The target is a MATH domain-containing protein from Panicoideae.

Target sequence: MPSVSAPTLLPFGRLAPGALSGSATRARQATGTHLHRIDGYSLVDGTVAAGTAIRSSRFHVGGHQWELLYYPNGVNHIHRGFVSVDLALAAGAGAGATASYRVSILDYAGNPVHSRIVGPLAFDRHGSRWNGVEELVATEELIKTAPFLIKDDRLNVRCDVAVLVMETKPRNRWFMQLDRAINGFR

Starting nanobody, numbered sequentially along the chain: QVQLVESGGGLVQAGGSLRLSCAASGYTSSIDAMGWYRQAPGKERELVAGITIGDGDTYYADSVKGRFTISRDNAKNTVYLQMNSLKPEDTAVYYCAATTKGPGAQIYWGQGTQVTVSS

Backbone model:
């Protein structure tokens, strides 16, 4: 019994010593939370043009850097009268990331009031795909909750990100046991 | 400076109704809005309904629109939450909240009242 396996490889025969290699990939989520405060909110609520974004600082989750974009009057003219938000991949390893996120407008005690969960989605550094929320909350509804949300002319936005991370490592001990099974059998 | 006392919680069958009350006392002239939050075990506290004291404008979370109604009695500094068509997912501790105007504004909380909806 050796390698049986490899029976679909008859032209190649049984495994030579040291010819077998292996690897294992583990998928997990890396998570992070970013708080973005907008001071002087009365200067922007309902008066800025559609497409105007307020950007957070960059933050790190899952080997990538991210920015949160907050649009007080919609990402474009079609979505005027709504708050829009976007999460953008700013930098990181590789060409992109797969992530889910939750964006929340908080009351001034830190409780979420207006929230949306998005994803999982593919992000790239070129922004080839819109991954945002066009209509998180109508500005009319935001105004109704303002007594709970606005203190000292400040609005608080929270973004929770979960990034898929793939870790691949060689499995030398695992493969030595398999190699013996295949060749002693196998 | 503001004290809030809730009442009206309890156990009810799915599809039933409850009415919560919250009486405010203390420096009530500073109150800008009142509302109801809820918190289920393992979940964050969420705003369910709110009402402004000046205009009487109301807000409802999407999960309760059409089922819950907030109202107030200005003479008694009391707000009510009428909860109809209750569902098991409405089970939570319900907290009355009041926000105050001006610098140093803050949210005051009641002690909470348990609402349990059995299936």
């Amino acid at each position: 019994m050796p390698s049986v396996s490899a029976p679909t490889l008859l032209p190649f025969g049984r495994l030579a010593p040291g010819a077998l290699s292996g690897s294992a990939t583990r998928a997990r989520q890396a998570t992070g939370t970013h708080l973005h405060r907008i001071d002087g909110y009365s200067l922007v609520d309902g008066t800025v043009a559609a497409g105007t974004a307020i950007r957070s600082s960059r933050f790190h989750v899952g080997g990538h850097q991210w920015e949160l974009l907050y649009y007080p009057n919609g990402v474009n003219h079609i979505h005027r009268g709504f708050v829009s938000v976007d999460l953008a991949l700013a930098a990181g390893a590789g060409a992109g990331a797969t992530a889910s996120y939750r964006v929340s407008i908080l009351d001034y005690a830190g409780n979420p009031v207006h929230s949306r969960i998005v994803g999982p989605l593919a992000f790239d550094r070129h922004g080839s795909r819109w991954n945002g929320v066009e209509e998180l909350v109508a500005t009319e509804e935001l105004i109704k909750t303002a007594p709970f949300l606005i203190k000292d002319d400040r609005l608080n936005v929270r973004c929770d990100v979960a990034v898929l991370v793939m870790e691949t490592k060689p499995r030398n001990r695992w493969f030595m046991q398999l190699d013996r099974a295949i060749n002693g059998f196998r | 400076q503001v004290q809030l006392v809730e009442s009206g919680g309890g156990l009810v069958q799915a599809g039933g109704s409850l009415r919560l009350s919250c009486a405010a006392s203390g420096y009530t002239s500073s109150i800008d809005a009142m509302g109801w939050y809820r918190q289920a075990p393992g979940k964050e506290r969420e705003l369910v309904a709110g009402i402004t004291i000046g205009d009487g404008d109301t807000y409802y979370a999407d999960s309760v629109k059409g089922r819950f109604t907030i109202s107030r009695d200005n003479a008694k500094n009391t707000v009510y939450l009428q909860m109809n068509s209750l569902k098991p997912e409405d089970t939570a501790v319900y907290y009355c909240a009041a926000t105050t105007k001006g610098p140093g504004a803050q949210i005051y909380w009641g002690q909470g009242t348990q609402v349990t909806v059995s299936s």

All structures and binding outcomes here come from a prediction model rather than from measurement.

## Candidate 1: positions 59, 99 and 100

Together, Tyr59Asp, Thr99Ile and Thr100Asn are predicted to destabilize the complex severely. In the starting binder, Tyr59 in CDR2 lies against target His114 and Thr145, while in CDR3 Thr99 meets target Pro147 and Phe148, and Thr100 grazes target Tyr108. The model cannot place the variant reliably, and no single substitution can be blamed. The starting design remains the current lead.

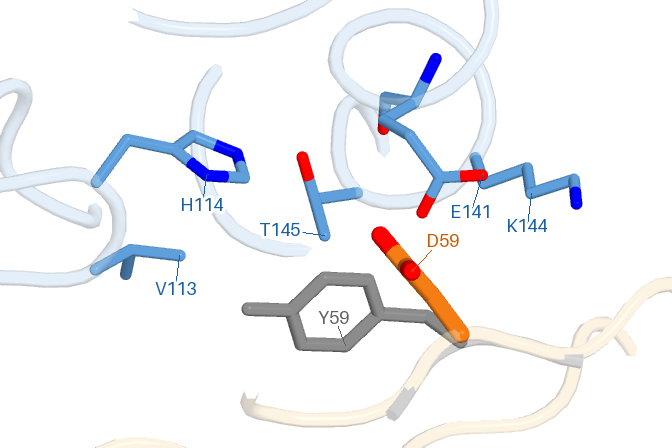
Tyr59Asp overlaid on the earlier pose, with the old side chain gray, the new one orange and target residues, including His114 and Thr145, blue. Only one of the repeated predictions is pictured each time, with dashes for its possible hydrogen bonds; the text counts only contacts that most of the models share.

## Candidate 2: positions 59 and 103

Tyr59Trp with Pro103Arg is predicted to improve binding, and both are carried forward. Tryptophan keeps the contacts with target His114 and Thr145 and extends to Val113, Glu141 and Lys144. Its broad indole can lie along the aliphatic stems of charged side chains, which may explain the gain. Position 103 in CDR3 makes no lasting contact before or after, though its contribution is not isolated.

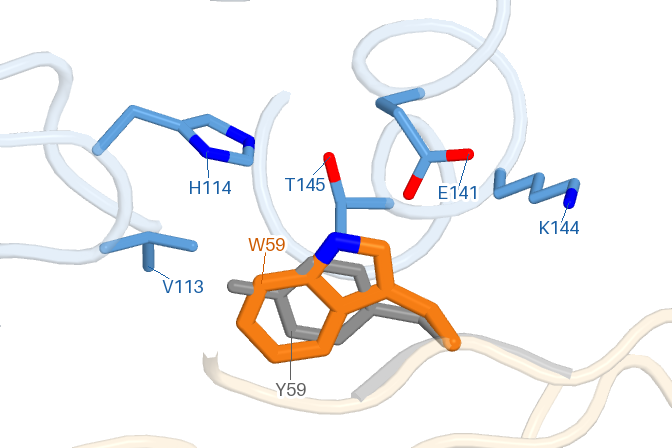
Tyr59Trp among target Val113, His114, Glu141, Lys144 and Thr145.

## Candidate 3: position 107

Ile107Val, in CDR3, ranks far below the current lead. Valine still rests on target Tyr108, as isoleucine does, but the binder's neighbouring Gln106 loses its backbone hydrogen bond to that residue. Shortening the side chain by one carbon may change how this end of the loop seats.

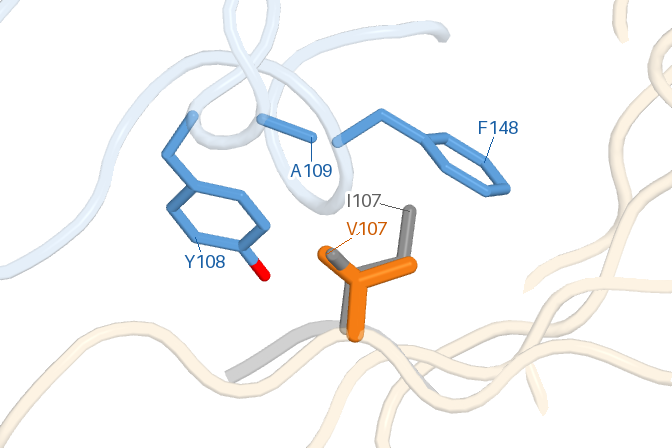
Ile107Val beside target Tyr108, Ala109 and Phe148.

## Candidate 4: positions 35 and 107

With Gly35Arg and Ile107His, the nanobody is much less likely to bind, by the model. Binder Gly35 in CDR1 only brushes target Phe148, and Ile107 leans on target Tyr108. The variant has no dependable pose. A bulky charge near the phenylalanine or a polar ring replacing isoleucine could each disturb this hydrophobic patch.

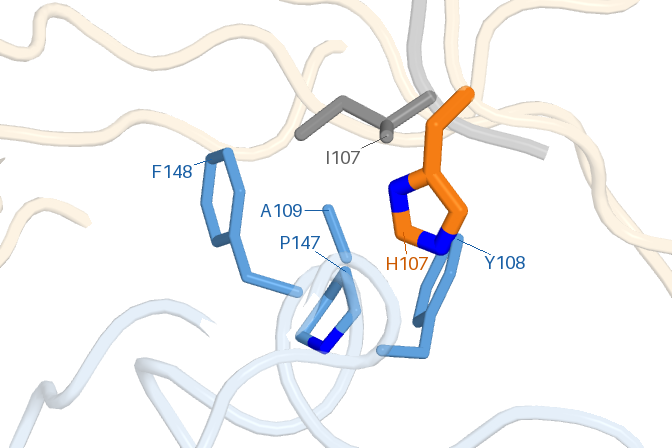
Ile107His superimposed on the earlier pose, near target Tyr108 and Phe148.

## Candidate 5: position 107

Ile107Met is predicted to stabilize the complex and joins Trp59 and Arg103 in the current lead. Methionine retains isoleucine's contact with target Tyr108 and also reaches target Asp107 and Phe148. Set beside the valine result, this suggests that the site rewards a nonpolar side chain with length and flexibility.

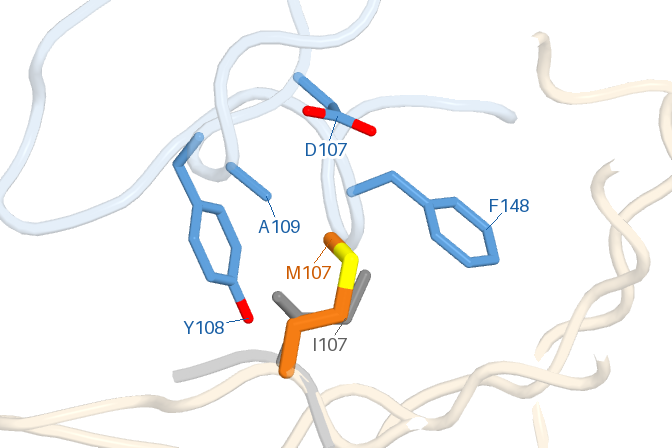
Ile107Met with target Asp107, Tyr108, Ala109 and Phe148.

## Candidate 6: position 99

Thr99Leu is predicted to be highly damaging. In the current lead, Thr99 nestles against target Tyr108, Pro147 and Phe148 and hydrogen-bonds to the backbone of that proline. Leucine adds bulk and removes the hydroxyl, and either change might explain why the model finds no convincing arrangement.

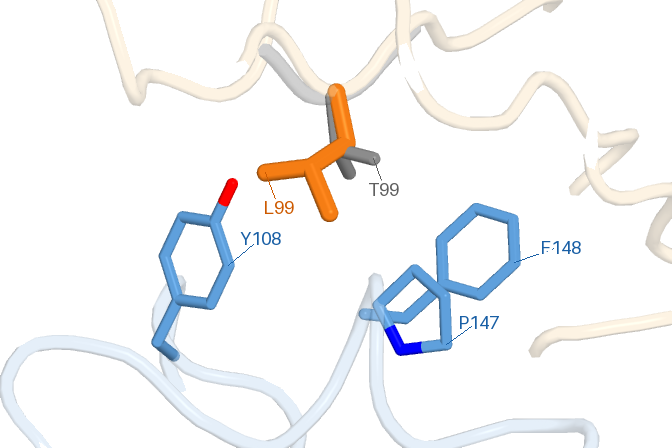
Thr99Leu laid onto the earlier pose, against target Tyr108, Pro147 and Phe148.

## Candidate 7: positions 50, 99 and 104

Combining Gly50Leu, Thr99Leu and Gly104Tyr is predicted to impair binding sharply. Binder Gly50 in CDR2 skims target Phe148, and Gly104 in CDR3 skims target Lys151 and Asp152. The new contacts are too uncertain to read. Since Thr99Leu alone is predicted to be so costly, we learn little about either glycine.

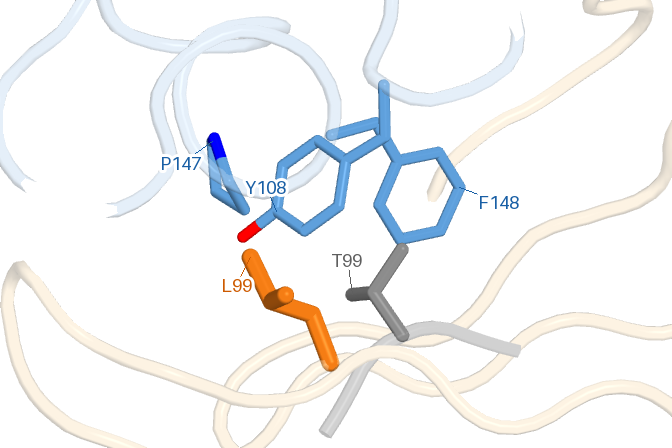
Thr99Leu near target Tyr108, Pro147 and Phe148.

## Candidate 8: position 99

Thr99Met ranks far lower than the current lead. Threonine's fit against target Tyr108, Pro147 and Phe148 gives way to a poorly defined complex. Methionine is unbranched and adaptable, so the difficulty at this position probably goes beyond leucine's particular shape.

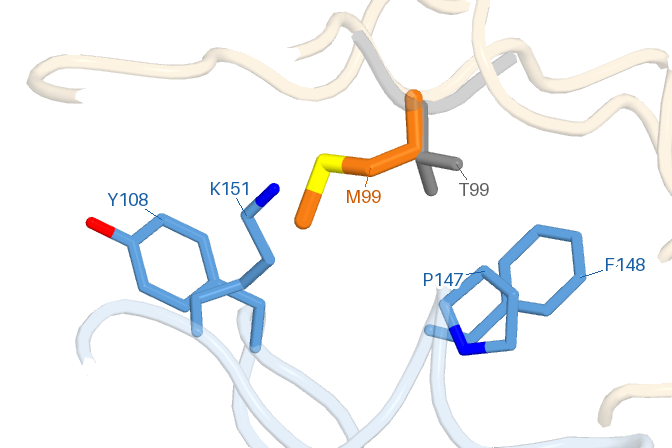
Thr99Met beside target Tyr108, Pro147, Phe148 and Lys151.

## Candidate 9: position 99

By the model, Thr99Glu makes binding much less likely. No trustworthy pose emerges, but glutamate would bring a charge against the rings of target Pro147 and Phe148, and its carboxylate cannot donate a hydrogen bond as threonine can. Leucine, methionine and glutamate are all larger than threonine, so limited room is the simplest shared explanation.

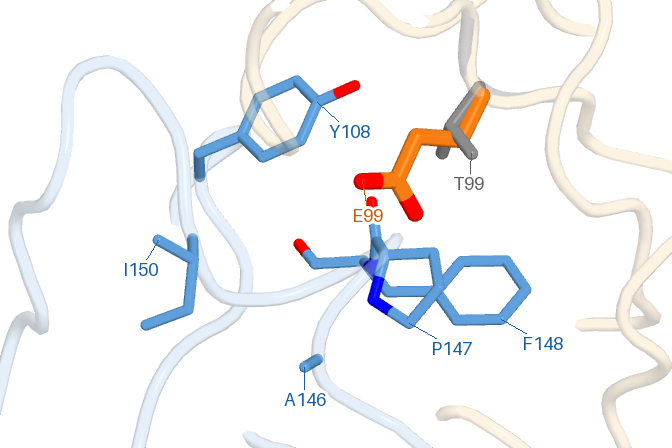
Thr99Glu overlaid on the earlier pose, near target Tyr108, Pro147 and Phe148.

## Candidate 10: positions 32, 35 and 58

Asp32Gln, Gly35Arg and Thr58Arg are together predicted to destabilize the complex greatly. In the current lead, Asp32 in CDR1 contacts target Pro147, while Gly35 and CDR2's Thr58 lightly touch target Phe148 and Lys144, respectively. The variant's placement is unresolved. Gly35Arg also appears in candidate 4, which makes it a suspect, but neither case isolates it.

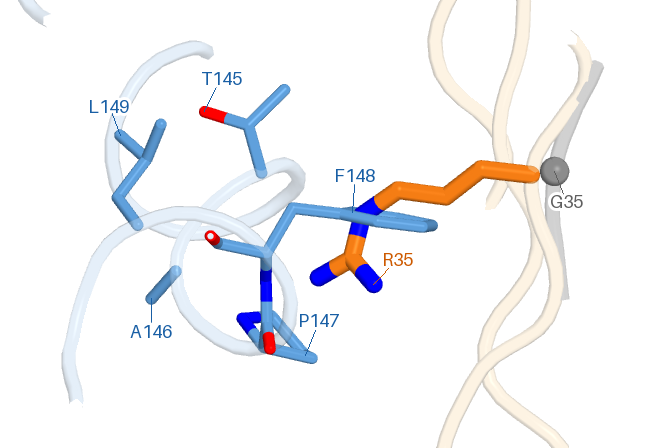
Gly35Arg placed on the earlier pose, beside target Thr145, Pro147 and Phe148.

## Candidate 11: positions 33, 50 and 58

The combination of Ala33Val, Gly50Tyr and Thr58Gly is predicted to be very damaging. Binder Ala33 in CDR1 sits against target Pro147 and Phe148, with Gly50 at the edge of the same phenylalanine. Enlarging both may crowd that surface, while glycine at 58, near target Lys144, may loosen CDR2. Without a reliable pose, these remain conjectures.

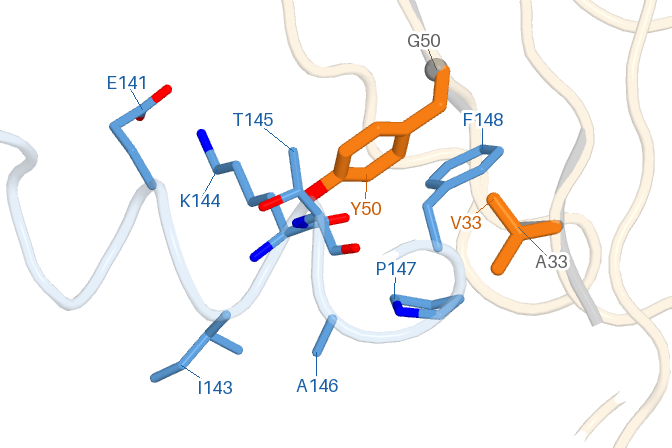
Ala33Val and Gly50Tyr superimposed on the earlier pose, with target Glu141, Thr145, Pro147 and Phe148.

## Candidate 12: positions 32, 50 and 99

A variant carrying Asp32Asn, Gly50Arg and Thr99Pro ranks far lower. Its contacts nevertheless look attractive. Binder Arg50 forms a salt bridge with target Glu141, hydrogen-bonds to Thr145 and lies against Lys144 and Phe148, while binder Asp57 gains a salt bridge to target Lys144. Binder Asn32 still meets target Pro147.

Against that, binder Trp59 loses target Thr145. Binder Pro99 keeps target Pro147 and Phe148 but gives up Tyr108 and threonine's hydrogen bond. These losses may outweigh the new charge pairs, although the contacts do not clearly explain so large a drop.

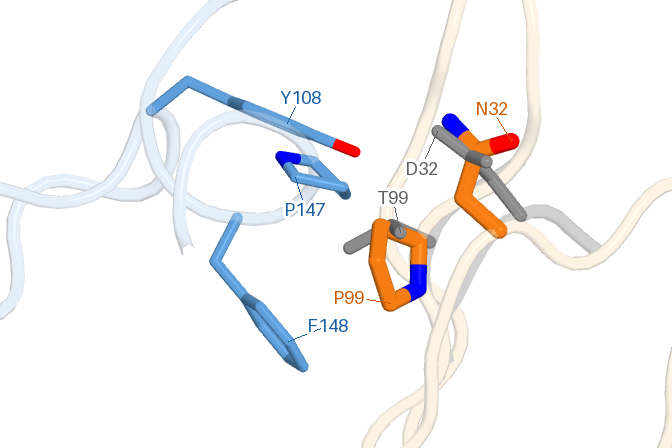
Thr99Pro and Asp32Asn beside target Tyr108, Pro147 and Phe148.

## Candidate 13: positions 29, 105 and 106

Ser29Phe, Ala105Ser and Gln106Pro are jointly predicted to be advantageous, and all enter the current lead. In CDR3, Ser105 hydrogen-bonds to target Lys151, as the alanine backbone does before substitution. Binder Pro106 loses glutamine's backbone bond to target Tyr108 and only grazes it. Meanwhile, new backbone hydrogen bonds link binder Thr100 and Gly102 to target Lys151, and binder Gly104 to target Asp152.

Proline restricts the backbone and may favor a loop shape that offers these bonds. That apparently offsets the loss of binder Asp32's packing and Thr99's hydrogen bond with target Pro147, and of Trp59's packing against target Glu141. Position 29 in CDR1 has no persistent contact either way, but credit cannot be assigned to any one substitution.

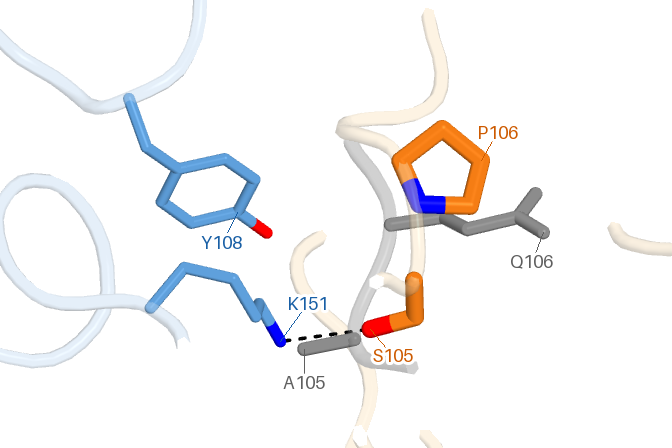
Ala105Ser and Gln106Pro with target Tyr108 and Lys151.

## Candidate 14: positions 59 and 103

The reversions Trp59Tyr and Arg103Pro are predicted to be tolerated, ranking about level with the current lead, which is retained. Tyrosine keeps target His114 and Thr145 but lacks tryptophan's contact with Lys144 and hydrogen bond to Glu141. Either residue at 103 just brushes target Asp152. The advantage seen in candidate 2 may matter less now that CDR3 engages more fully.

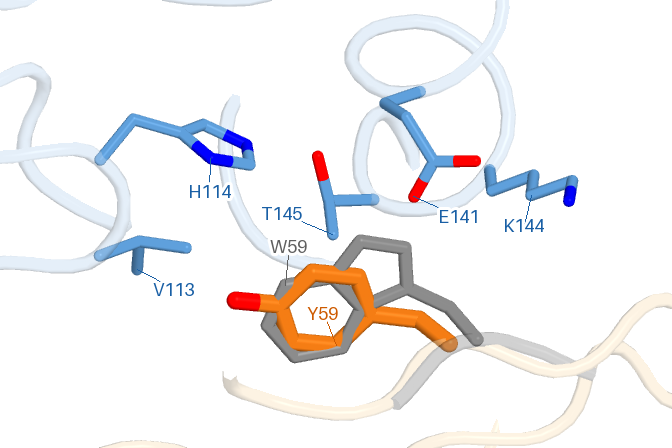
Trp59Tyr among target His114, Glu141, Lys144 and Thr145.

## Candidate 15: position 59

Trp59Thr is predicted to impair binding and is not kept. Threonine preserves a hydrogen bond to target Glu141 and contact with Thr145, but loses His114 and Lys144. Because tyrosine holds its rank without that bond, aromatic packing against target His114 seems the more valuable interaction.

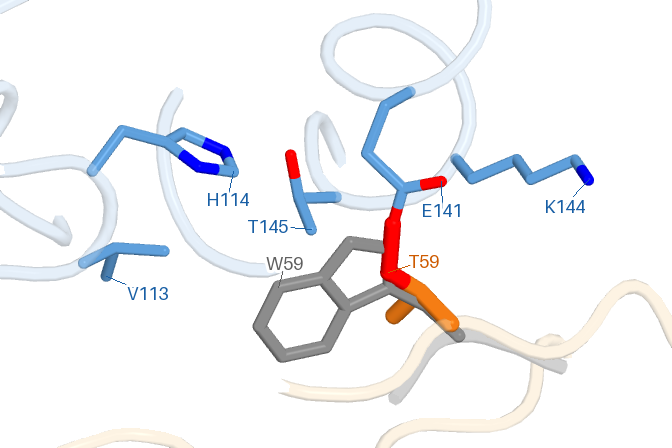
Trp59Thr near target His114, Glu141, Lys144 and Thr145.

## What the predictions favor

The best design is candidate 13, which ranks far above the start and carries Ser29Phe, Tyr59Trp, Pro103Arg, Ala105Ser, Gln106Pro and Ile107Met.

Final sequence: QVQLVESGGGLVQAGGSLRLSCAASGYTFSIDAMGWYRQAPGKERELVAGITIGDGDTWYADSVKGRFTISRDNAKNTVYLQMNSLKPEDTAVYYCAATTKGRGSPMYWGQGTQVTVSS

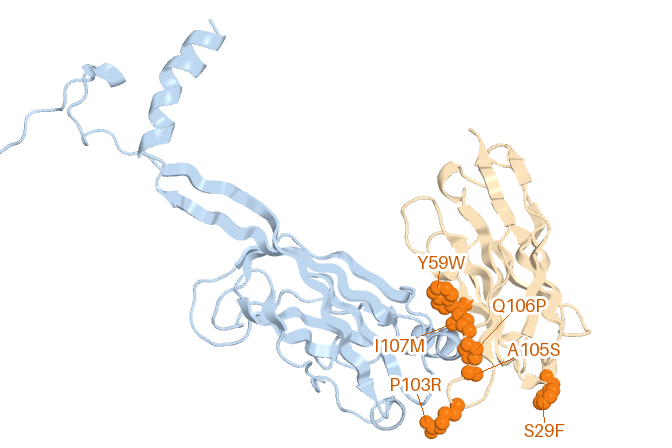
The final complex, with the target pale blue, the binder pale orange and side chains that differ from the start as orange spheres.

The predictions favor a close fit around target Tyr108, Pro147 and Phe148, with a compact threonine at binder position 99 and a long, nonpolar methionine at 107. They also favor tryptophan or tyrosine at 59 against target His114 and Thr145, and a CDR3 that offers hydrogen bonds to target Lys151 and Asp152.

The binder's framework contributes too, though it is untested by substitution. Tyr37 hydrogen-bonds to target Asp107, Glu44 pairs with target Arg102, Arg45 meets target Asn111, and Leu47 covers target Val113 and Phe148.

The predictions disfavor enlarging binder Thr99, shortening 107 to valine and removing the aromatic ring at 59. They also argue for keeping 33, 35 and 50 small, although that evidence comes only from combined substitutions.